Student: What surface does this nanobody cover on the flagellar protein FliT from Rhodopseudomonas?

The target sequence is: MAHTLEQKIIGLLEQETALRQWLEQMRALIKDSRGVTVIAGLSPAETEEFLRLDPQIRAHRGAMSQTEFEAARERHAELKDKIDTALQDNAIESLSDWGGAAARG

The starting nanobody is: ELQLVESGGGLVQAGGSLTVSCAASGFTVSDYNMGWSRQAPGKERELVAYIYNKGVTTYEDTVKGRFTISRDNAKNTLYLQMNSLKPEDTAMYYCARLDFSDGFYLYWGQGTQVTVSG

Predicted starting complex, target first:
């Protein structure tokens, strides 16, 4: 289950070069406690879902019904909020955590 | 129509300071996550500073402590204050707006050149 899901996540990241590069620059691609690649703030399943939804919304506006598109956008936005919350929390924690490790990273 | 216009670049001596600006139109800068990226000749564009719509800021490690991203909502303008400049900071600097409402997309302008002589 987790191995198959991680293979899917890695495949989606390979397909989404610009999004992957952005996530890397934001330090948003991390390993969870089991070593599965996830986006910060998301579970493995949520990571797969976000990476799948993003290109669907971007490329397929005309292919989805309006209802399907709005549901996909709403879910994608929910997942994006979780990512932003986690990244902002990490940034605040890093600023208060003087020891040099994050600043030397 | 969305526009991002960078300005304020120029030639500066190593150790000096410079502020670059990004005038935005067609949207409100405080409603979006925004950032500054730079691209040196022969290198990939890299993110140097980022500001979330809620105001939290992050920086690339080599500029942390030297660069400050900020915004002026009255002027609808994003800033990058650059201090203690080094020759390796020489690059074209781009203002960027992140948009996820229709999937991941980056908007950026034409850039402003910063050259640090040593």
């Amino acid at each position: 289950m987790a191995h198959t899901l991680e293979q899917k996540i890695i495949g989606l990241l390979e397909q989404e070069t610009a999004l992957r590069q952005w996530l890397e620059q934001m330090r948003a691609l991390i390993k969870d406690s089991r070593g599965v690649t996830v986006i910060a703030g998301l579970s493995p399943a949520e990571t797969e879902e976000f990476l799948r939804l993003d290109p669907q919304i971007r490329a397929h506006r005309g292919a989805m019904s309006q209802t399907e598109f709005e549901a996909a956008r709403e879910r994608h936005a929910e997942l994006k909020d979780k990512i932003d919350t986690a990244l902002q929390d990490n940034a605040i924690e890093s600023l208060s955590d003087w020891g040099g490790a994050a600043a030397r990273g | 129509e969305l526009q991002l216009v960078e300005s304020g670049g120029g030639l500066v001596q190593a150790g000096g300071s410079l502020t670059v600006s990004c005038a935005a139109s067609g949207f409100t800068v405080s409603d979006y996550n925004m950032g500054w990226s730079r691209q040196a000749p022969g290198k990939e564009r890299e993110l140097v500073a980022y500001i979330y719509n809620k105001g939290v800021t992050t920086y690339e490690d080599t500029v942390k402590g030297r660069f400050t991203i900020s915004r002026d909502n009255a002027k609808n303008t994003l800033y990058l204050q650059m201090n203690s400049l080094k020759p390796e900071d020489t690059a074209m600097y781009y203002c960027a707006r992140l948009d996820f409402s229709d999937g991941f997309y980056l908007y950026w302008g034409q850039g402003t050149q910063v050259t640090v002589s040593g």

Tutor: It covers a mostly helical face, where the target's Leu19, Trp22 and Met26 offer nonpolar surface, and Arg27, Arg73, Lys80 and Asp84 supply charge. All structures and binding effects here come from a structure prediction model, not from experiments. Numbering runs sequentially along each chain, without an antibody scheme. Each variant is compared with the reference, the best design so far.

Student: What does Phe104 to Leu do in the binder's CDR3 loop?

Tutor: The predicted effect is strongly negative. Phe104 rests against the target's Ala18, Leu19 and Trp22 and makes a backbone hydrogen bond to Asp54. With leucine, the model cannot place the binder reliably, perhaps because this patch needs a broad ring.

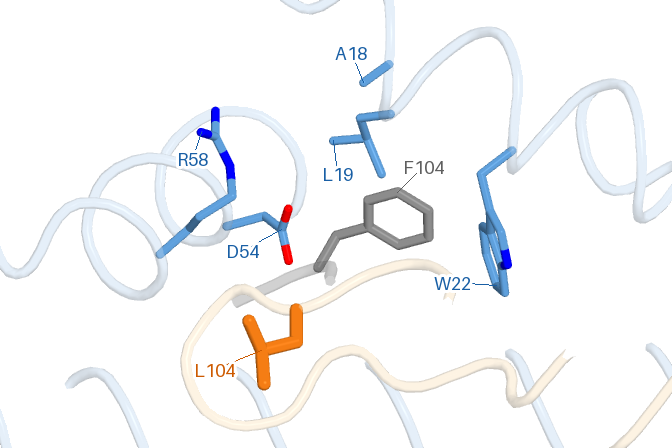
Phe104 to Leu, with the old side chain gray, the new one orange, and target residues including Leu19 and Trp22 blue. Throughout, dashed lines are the polar contacts of just the one model drawn; only those that persist from model to model count as bonds in the text.

Student: And Tyr52 to Phe, in CDR2?

Tutor: This variant is more likely to bind, by the model, and becomes the reference. The ring keeps the target's Asp84, Leu87 and Gln88 but leaves Met26, while binder Arg45 gains a backbone hydrogen bond to target Gln25. Removing the hydroxyl may make the ring easier to bury.

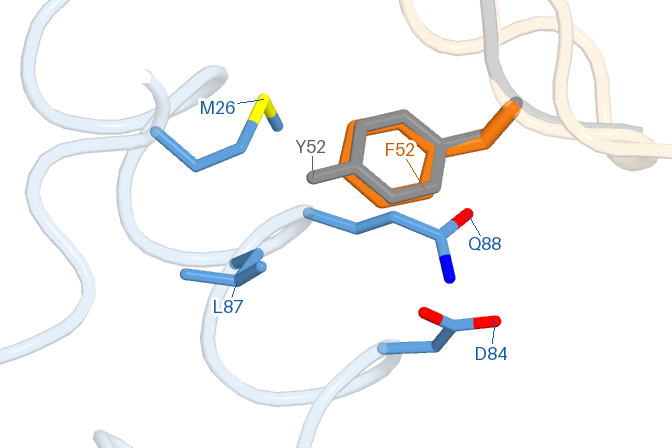
Tyr52 to Phe beside target Met26, Asp84, Leu87 and Gln88.

Student: What about Lys54 to His in the same loop?

Tutor: The predicted effect is negative. Either side chain only grazes the target's Gln88, so the contacts do not explain the drop.

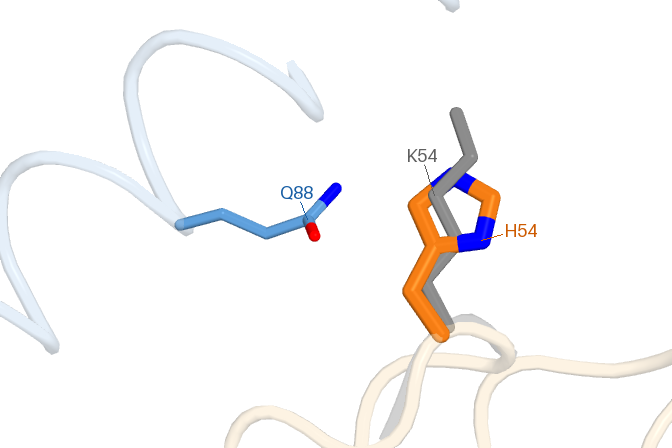
Lys54 to His near target Gln88.

Student: Suppose Asn33 to Tyr in CDR1 comes with Tyr50 to Phe in CDR2?

Tutor: By the model, that variant is far less likely to bind. Tyr33 retains the hydrogen bond to target Asp84 and adds packing there and on Trp22, while position 50 keeps its partners. However, binder Phe52 loses target Asp84, and binder Val56 loses target Gln88. The bulkier Tyr33 may crowd CDR2, though neither mutation is isolated here.

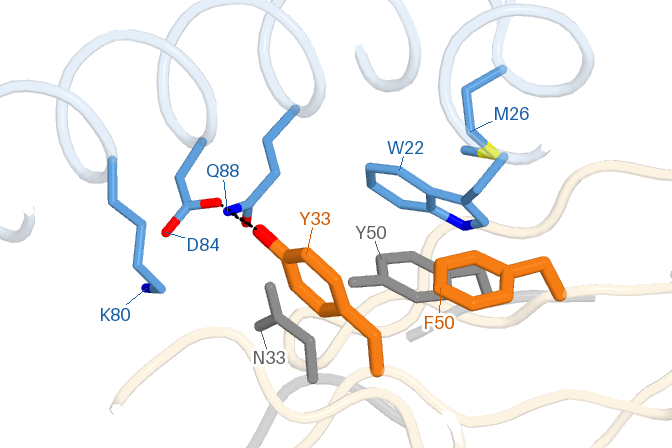
Asn33 to Tyr and Tyr50 to Phe with target Trp22, Met26 and Asp84.

Student: How does Phe52 to Asn fare?

Tutor: It has a large negative predicted effect. No dependable binding arrangement emerges. A small polar amide probably cannot replace the ring lying against the target's Asp84, Leu87 and Gln88.

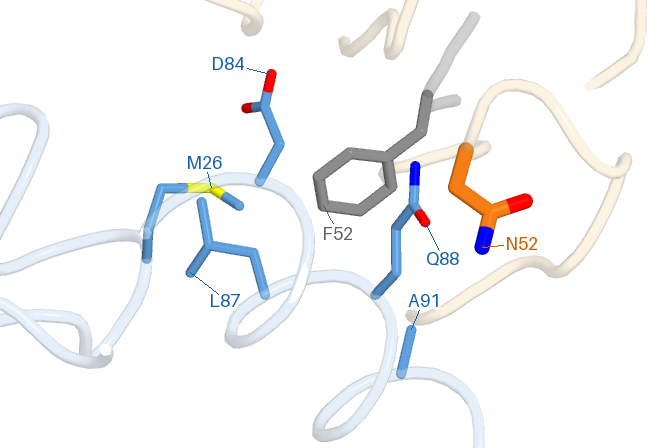
Phe52 to Asn with target Asp84, Leu87 and Gln88.

Student: What about Val56 to Arg in CDR2 with Phe104 to Arg?

Tutor: Binding becomes far less likely, by the model, which finds no convincing pose. Val56 touches the target's Gln88 and Ile92, and Phe104 covers the target's Leu19 patch. Long charged side chains plausibly suit neither spot, but their effects cannot be separated.

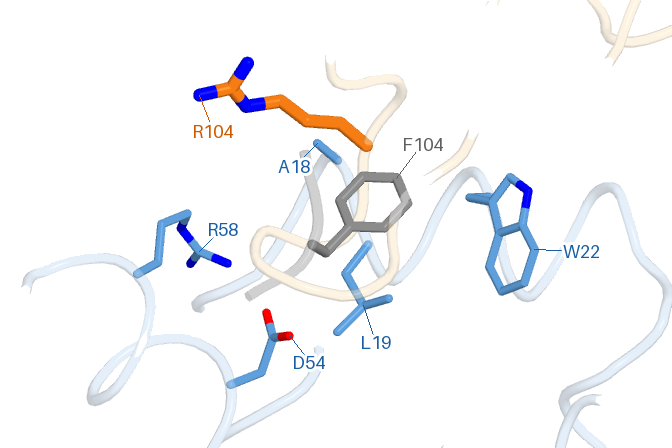
Phe104 to Arg, with the variant laid onto the earlier pose, near target Ala18, Leu19 and Trp22.

Student: And Leu98 to Phe with Phe100 to Leu, both in CDR3?

Tutor: Together their predicted effect is negative. Position 98 still meets target Trp22. Phe100 reaches the target's Leu19, Phe50, His76 and Lys80, whereas Leu100 reaches only Trp22 and Lys80. Binder Asn33 also loses its hydrogen bond to target Asp84, so the cost may extend beyond this loop.

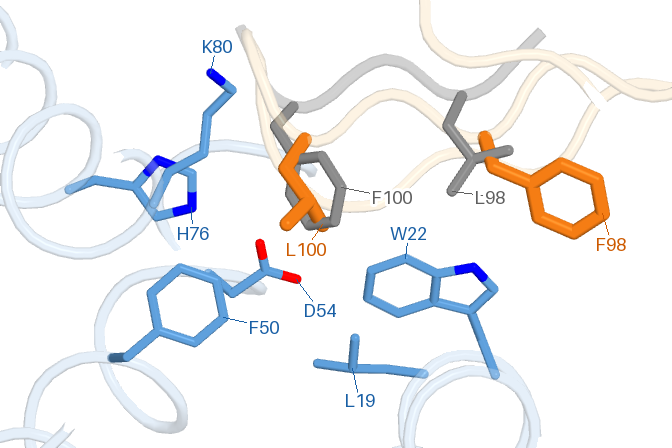
Leu98 to Phe and Phe100 to Leu among target Leu19, Trp22, His76 and Lys80.

Student: What does Asp102 to Glu do in CDR3?

Tutor: The predicted effect is about neutral. The longer acid preserves the salt bridge to target Arg73, and a new hydrogen bond between its backbone and that of target Arg58 brings no evident gain. The reference keeps Asp102.

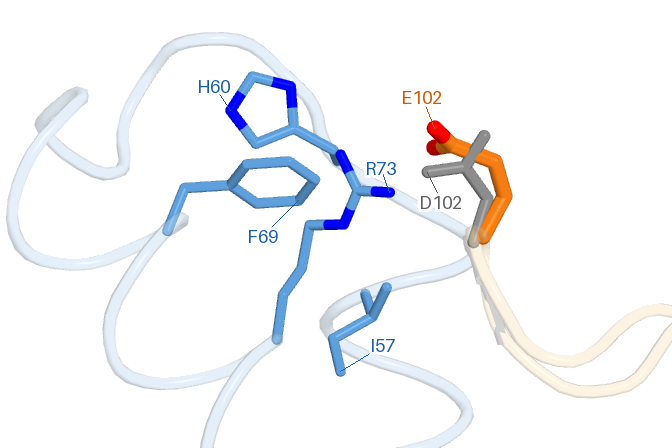
Asp102 to Glu near target Phe69 and Arg73.

Student: What if Tyr50 to Phe is paired with Thr58 to Asn in CDR2?

Tutor: The pair is much less likely to bind, by the model. Position 50 keeps target Met26 but loses Trp22, and Asn58 settles against target Ala91, which threonine only brushes. The salt bridge from binder Asp61 to target Arg27 disappears, as does some packing by binder Phe52 and Val56, suggesting a wider loosening.

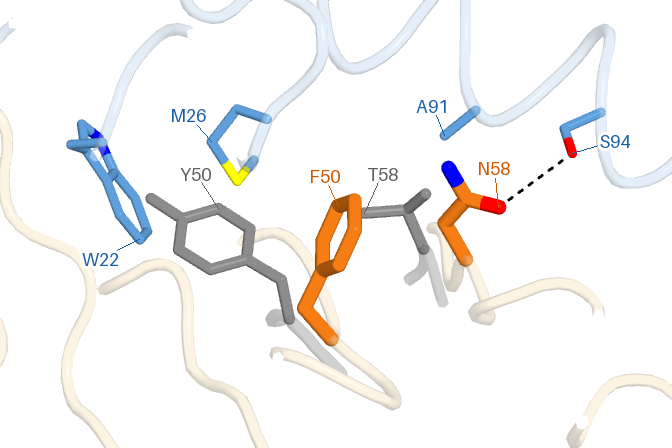
Tyr50 to Phe and Thr58 to Asn with target Trp22, Met26 and Ala91.

Student: How about Phe100 to Thr with Asp102 to Tyr?

Tutor: The predicted effect is positive, and both mutations enter the reference. Thr100 keeps only target Lys80 from the old ring's partners. Tyr102 trades the salt bridge for packing against the target's Phe69 and Arg73. Aromatic rings can lie well along arginine, which may offset the lost packing, but the credit belongs to the pair.

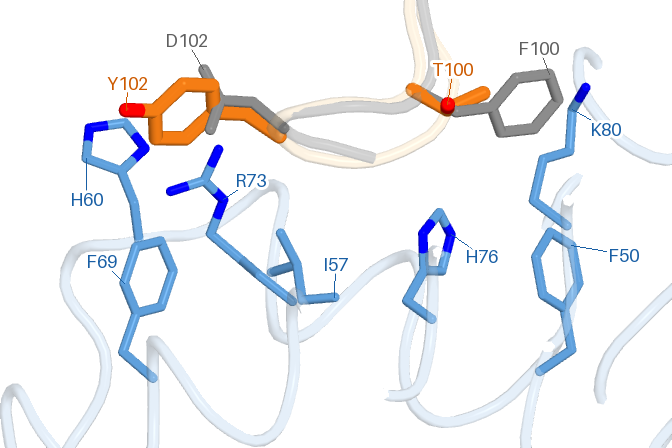
Phe100 to Thr and Asp102 to Tyr with target Phe69, Arg73 and Lys80.

Student: And Leu98 to Glu?

Tutor: The model makes this variant more likely to bind, so Glu98 is carried forward. Leucine now only skims the target's Trp22 and Lys80. Glutamate forms a salt bridge with that lysine, which binder Phe104 also comes to touch. These gains apparently outweigh sitting near the target's negative Asp84.

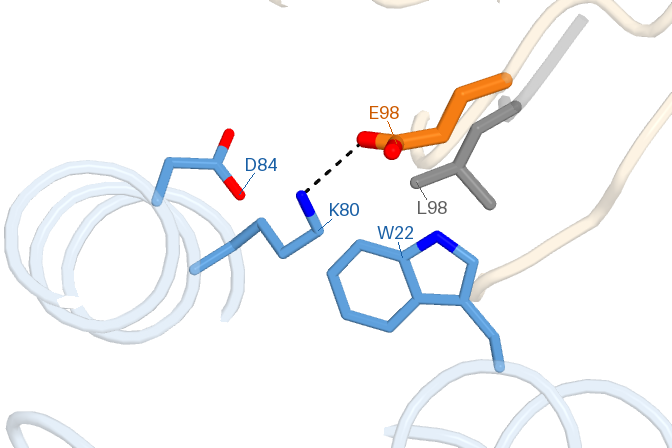
Leu98 to Glu beside target Trp22, Lys80 and Asp84.

Student: What follows from Val56 to Leu with Glu98 to Val?

Tutor: A strongly negative effect is predicted. Leu56 adds target Ala91 to Gln88 and Ile92, while Val98 exchanges the salt bridge for contact with target Trp22. The binder's Arg45 and Leu47 lose their backbone hydrogen bonds to target Gln25. Extra bulk at 56, a short branched residue at 98, or both could be responsible.

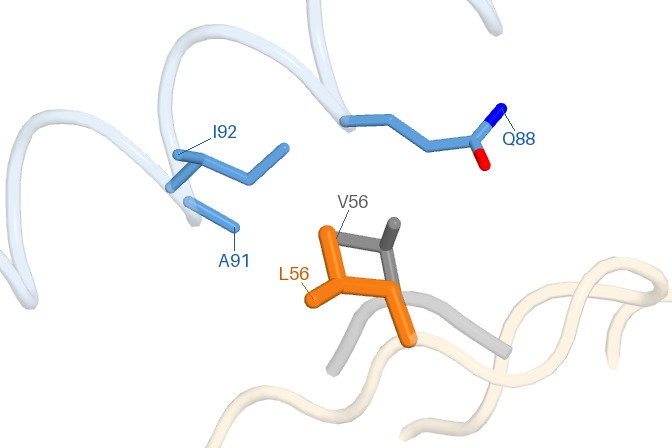
Val56 to Leu against target Gln88, Ala91 and Ile92.

Student: What does Tyr50 to Phe do alone?

Tutor: Binding is about as likely as before, by the model, and Tyr50 stays. The hydrogen bond to target Trp22 goes, but the ring still covers Trp22 and Met26. In this reference, the hydroxyl seems dispensable.

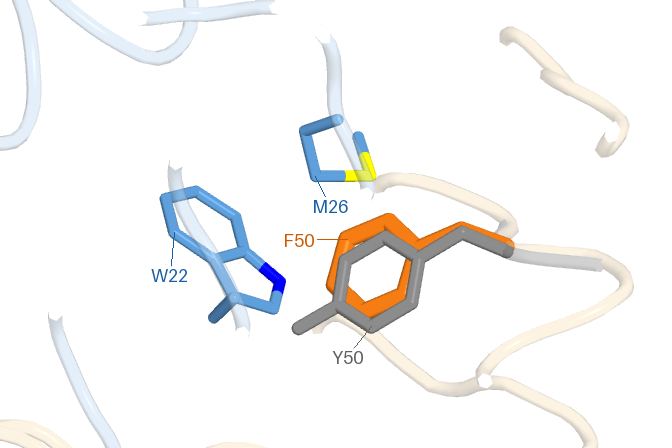
Tyr50 to Phe against target Trp22 and Met26.

Student: And Tyr59 to Val, in CDR2?

Tutor: The predicted effect is roughly nil, leaving the reference unchanged. Neither residue has a lasting contact with the target, which probably explains the tolerance.

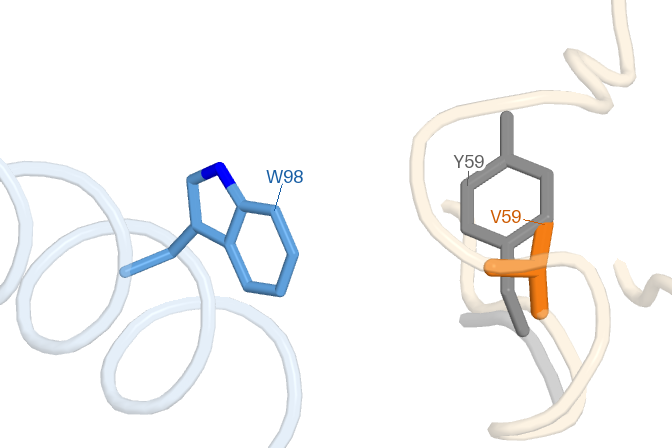
Tyr59 to Val with target Trp98.

Student: How do Ser101 to Gly and Tyr102 to Glu fare together in CDR3?

Tutor: They come out about neutral in the prediction and are not kept. Ser101's backbone hydrogen bond to target Arg73 and Tyr102's packing give way to glancing contacts. Binder Phe104 gains a backbone hydrogen bond to target Arg58, which may compensate.

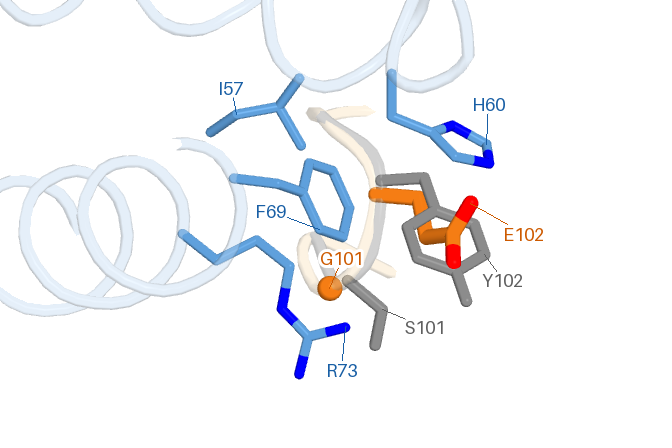
Ser101 to Gly and Tyr102 to Glu near target Ile57, Phe69 and Arg73.

Student: What about Thr57 to Val, in CDR2?

Tutor: By the model, the chance of binding hardly moves, so Thr57 remains. Threonine brushes the target's Ala91 and Leu95, and the similarly shaped valine brushes only Ala91. Little seems to depend on either contact.

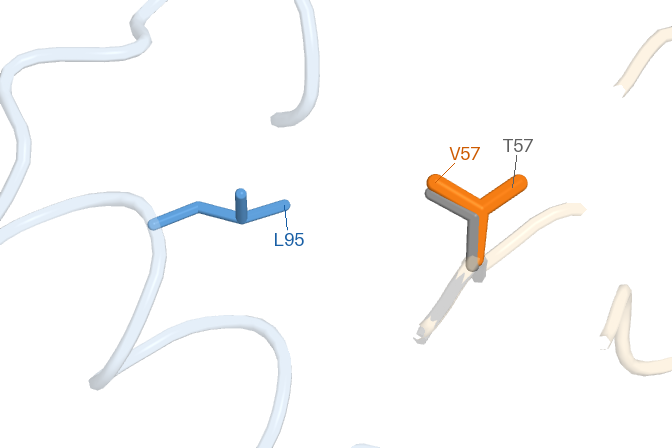
Thr57 to Val near target Leu95.

Student: And Thr58 to Asn by itself?

Tutor: Its predicted effect is about neutral, and Thr58 stays. Both residues lie against target Met26. Each half of the earlier pairing with Tyr50 to Phe is thus tolerated alone, although the reference has changed since that comparison.

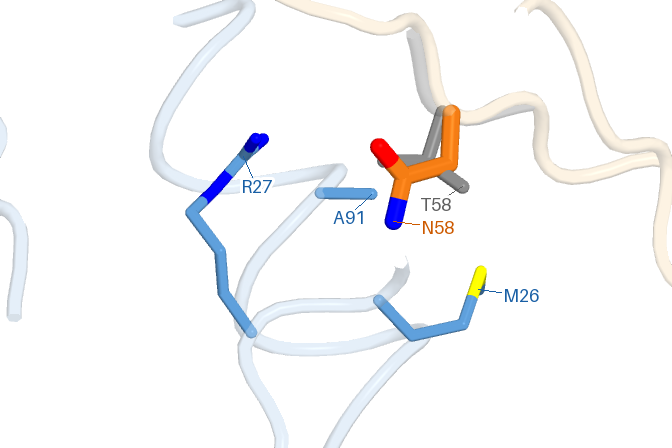
Thr58 to Asn beside target Met26, Arg27 and Ala91.

Student: What does Glu98 to Tyr do?

Tutor: The variant is about equally likely to bind, by the model, and Glu98 remains. Tyrosine gives up the salt bridge to target Lys80 and leans on Trp22. The framework hydrogen bonds to target Gln25 also vanish, so neither they nor the bridge appear essential.

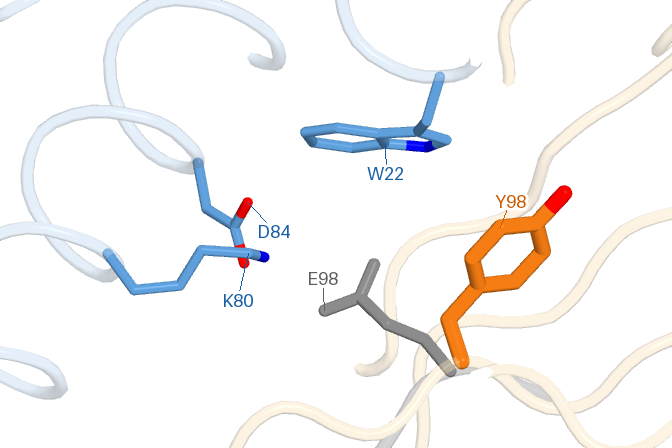
Glu98 to Tyr with target Trp22, Lys80 and Asp84.

Student: And Ser101 to Tyr with Tyr102 to Val?

Tutor: The predicted effect is large and negative. The pose shifts and both positions leave target Arg73. Tyr101 meets the target's Ile57 and Arg58, while Val102 moves onto its Leu19, Trp22, Phe50 and Lys80. Binder Thr100 loses that lysine. The rearranged loop probably fits less well, though neither mutation can be singled out.

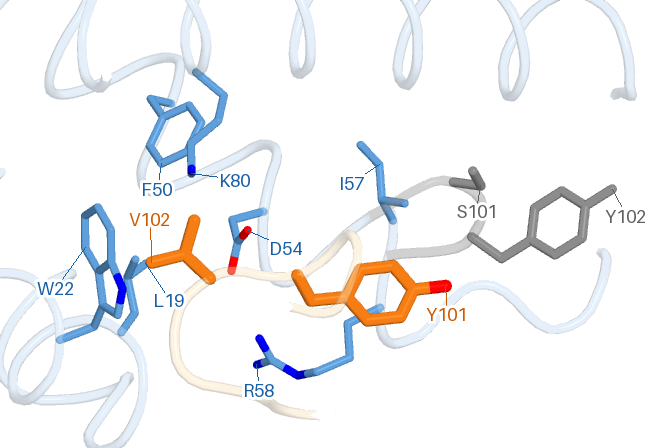
Ser101 to Tyr and Tyr102 to Val, with the old binder laid onto the new pose, near target Leu19, Trp22, Ile57 and Arg58.

Student: Which design is best overall?

Tutor: It carries Tyr52 to Phe, Leu98 to Glu, Phe100 to Thr and Asp102 to Tyr. By the model, it is far more likely to bind than the start, and its interface is predicted with confidence.

Its sequence is: ELQLVESGGGLVQAGGSLTVSCAASGFTVSDYNMGWSRQAPGKERELVAYIFNKGVTTYEDTVKGRFTISRDNAKNTLYLQMNSLKPEDTAMYYCAREDTSYGFYLYWGQGTQVTVSG

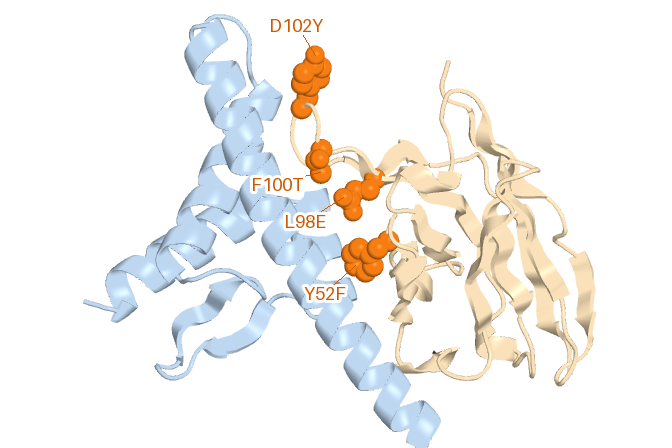
The final complex, with the target pale blue, the binder pale orange, and side chains that differ from the start as orange spheres.

Student: So what does this target want from a binder?

Tutor: The predictions favor phenylalanine at binder position 104, over the target's Ala18, Leu19 and Trp22, and at 52, against its Leu87 and Gln88. A ring at 50, with or without a hydroxyl, covers target Trp22 and Met26. Around these, binder Asn33 bonds to target Asp84, Val56 meets target Ile92, and Asp61 pairs with target Arg27.

In CDR3, they favor glutamate at 98 near target Lys80, with tyrosine doing about as well, and Thr100 together with Tyr102, though that ring is replaceable when Gly101 accompanies Glu102. They argue against leucine at 104, asparagine at 52 and histidine at 54. Larger residues at 33, 56 and 101 also look risky, but that evidence comes only from paired mutations.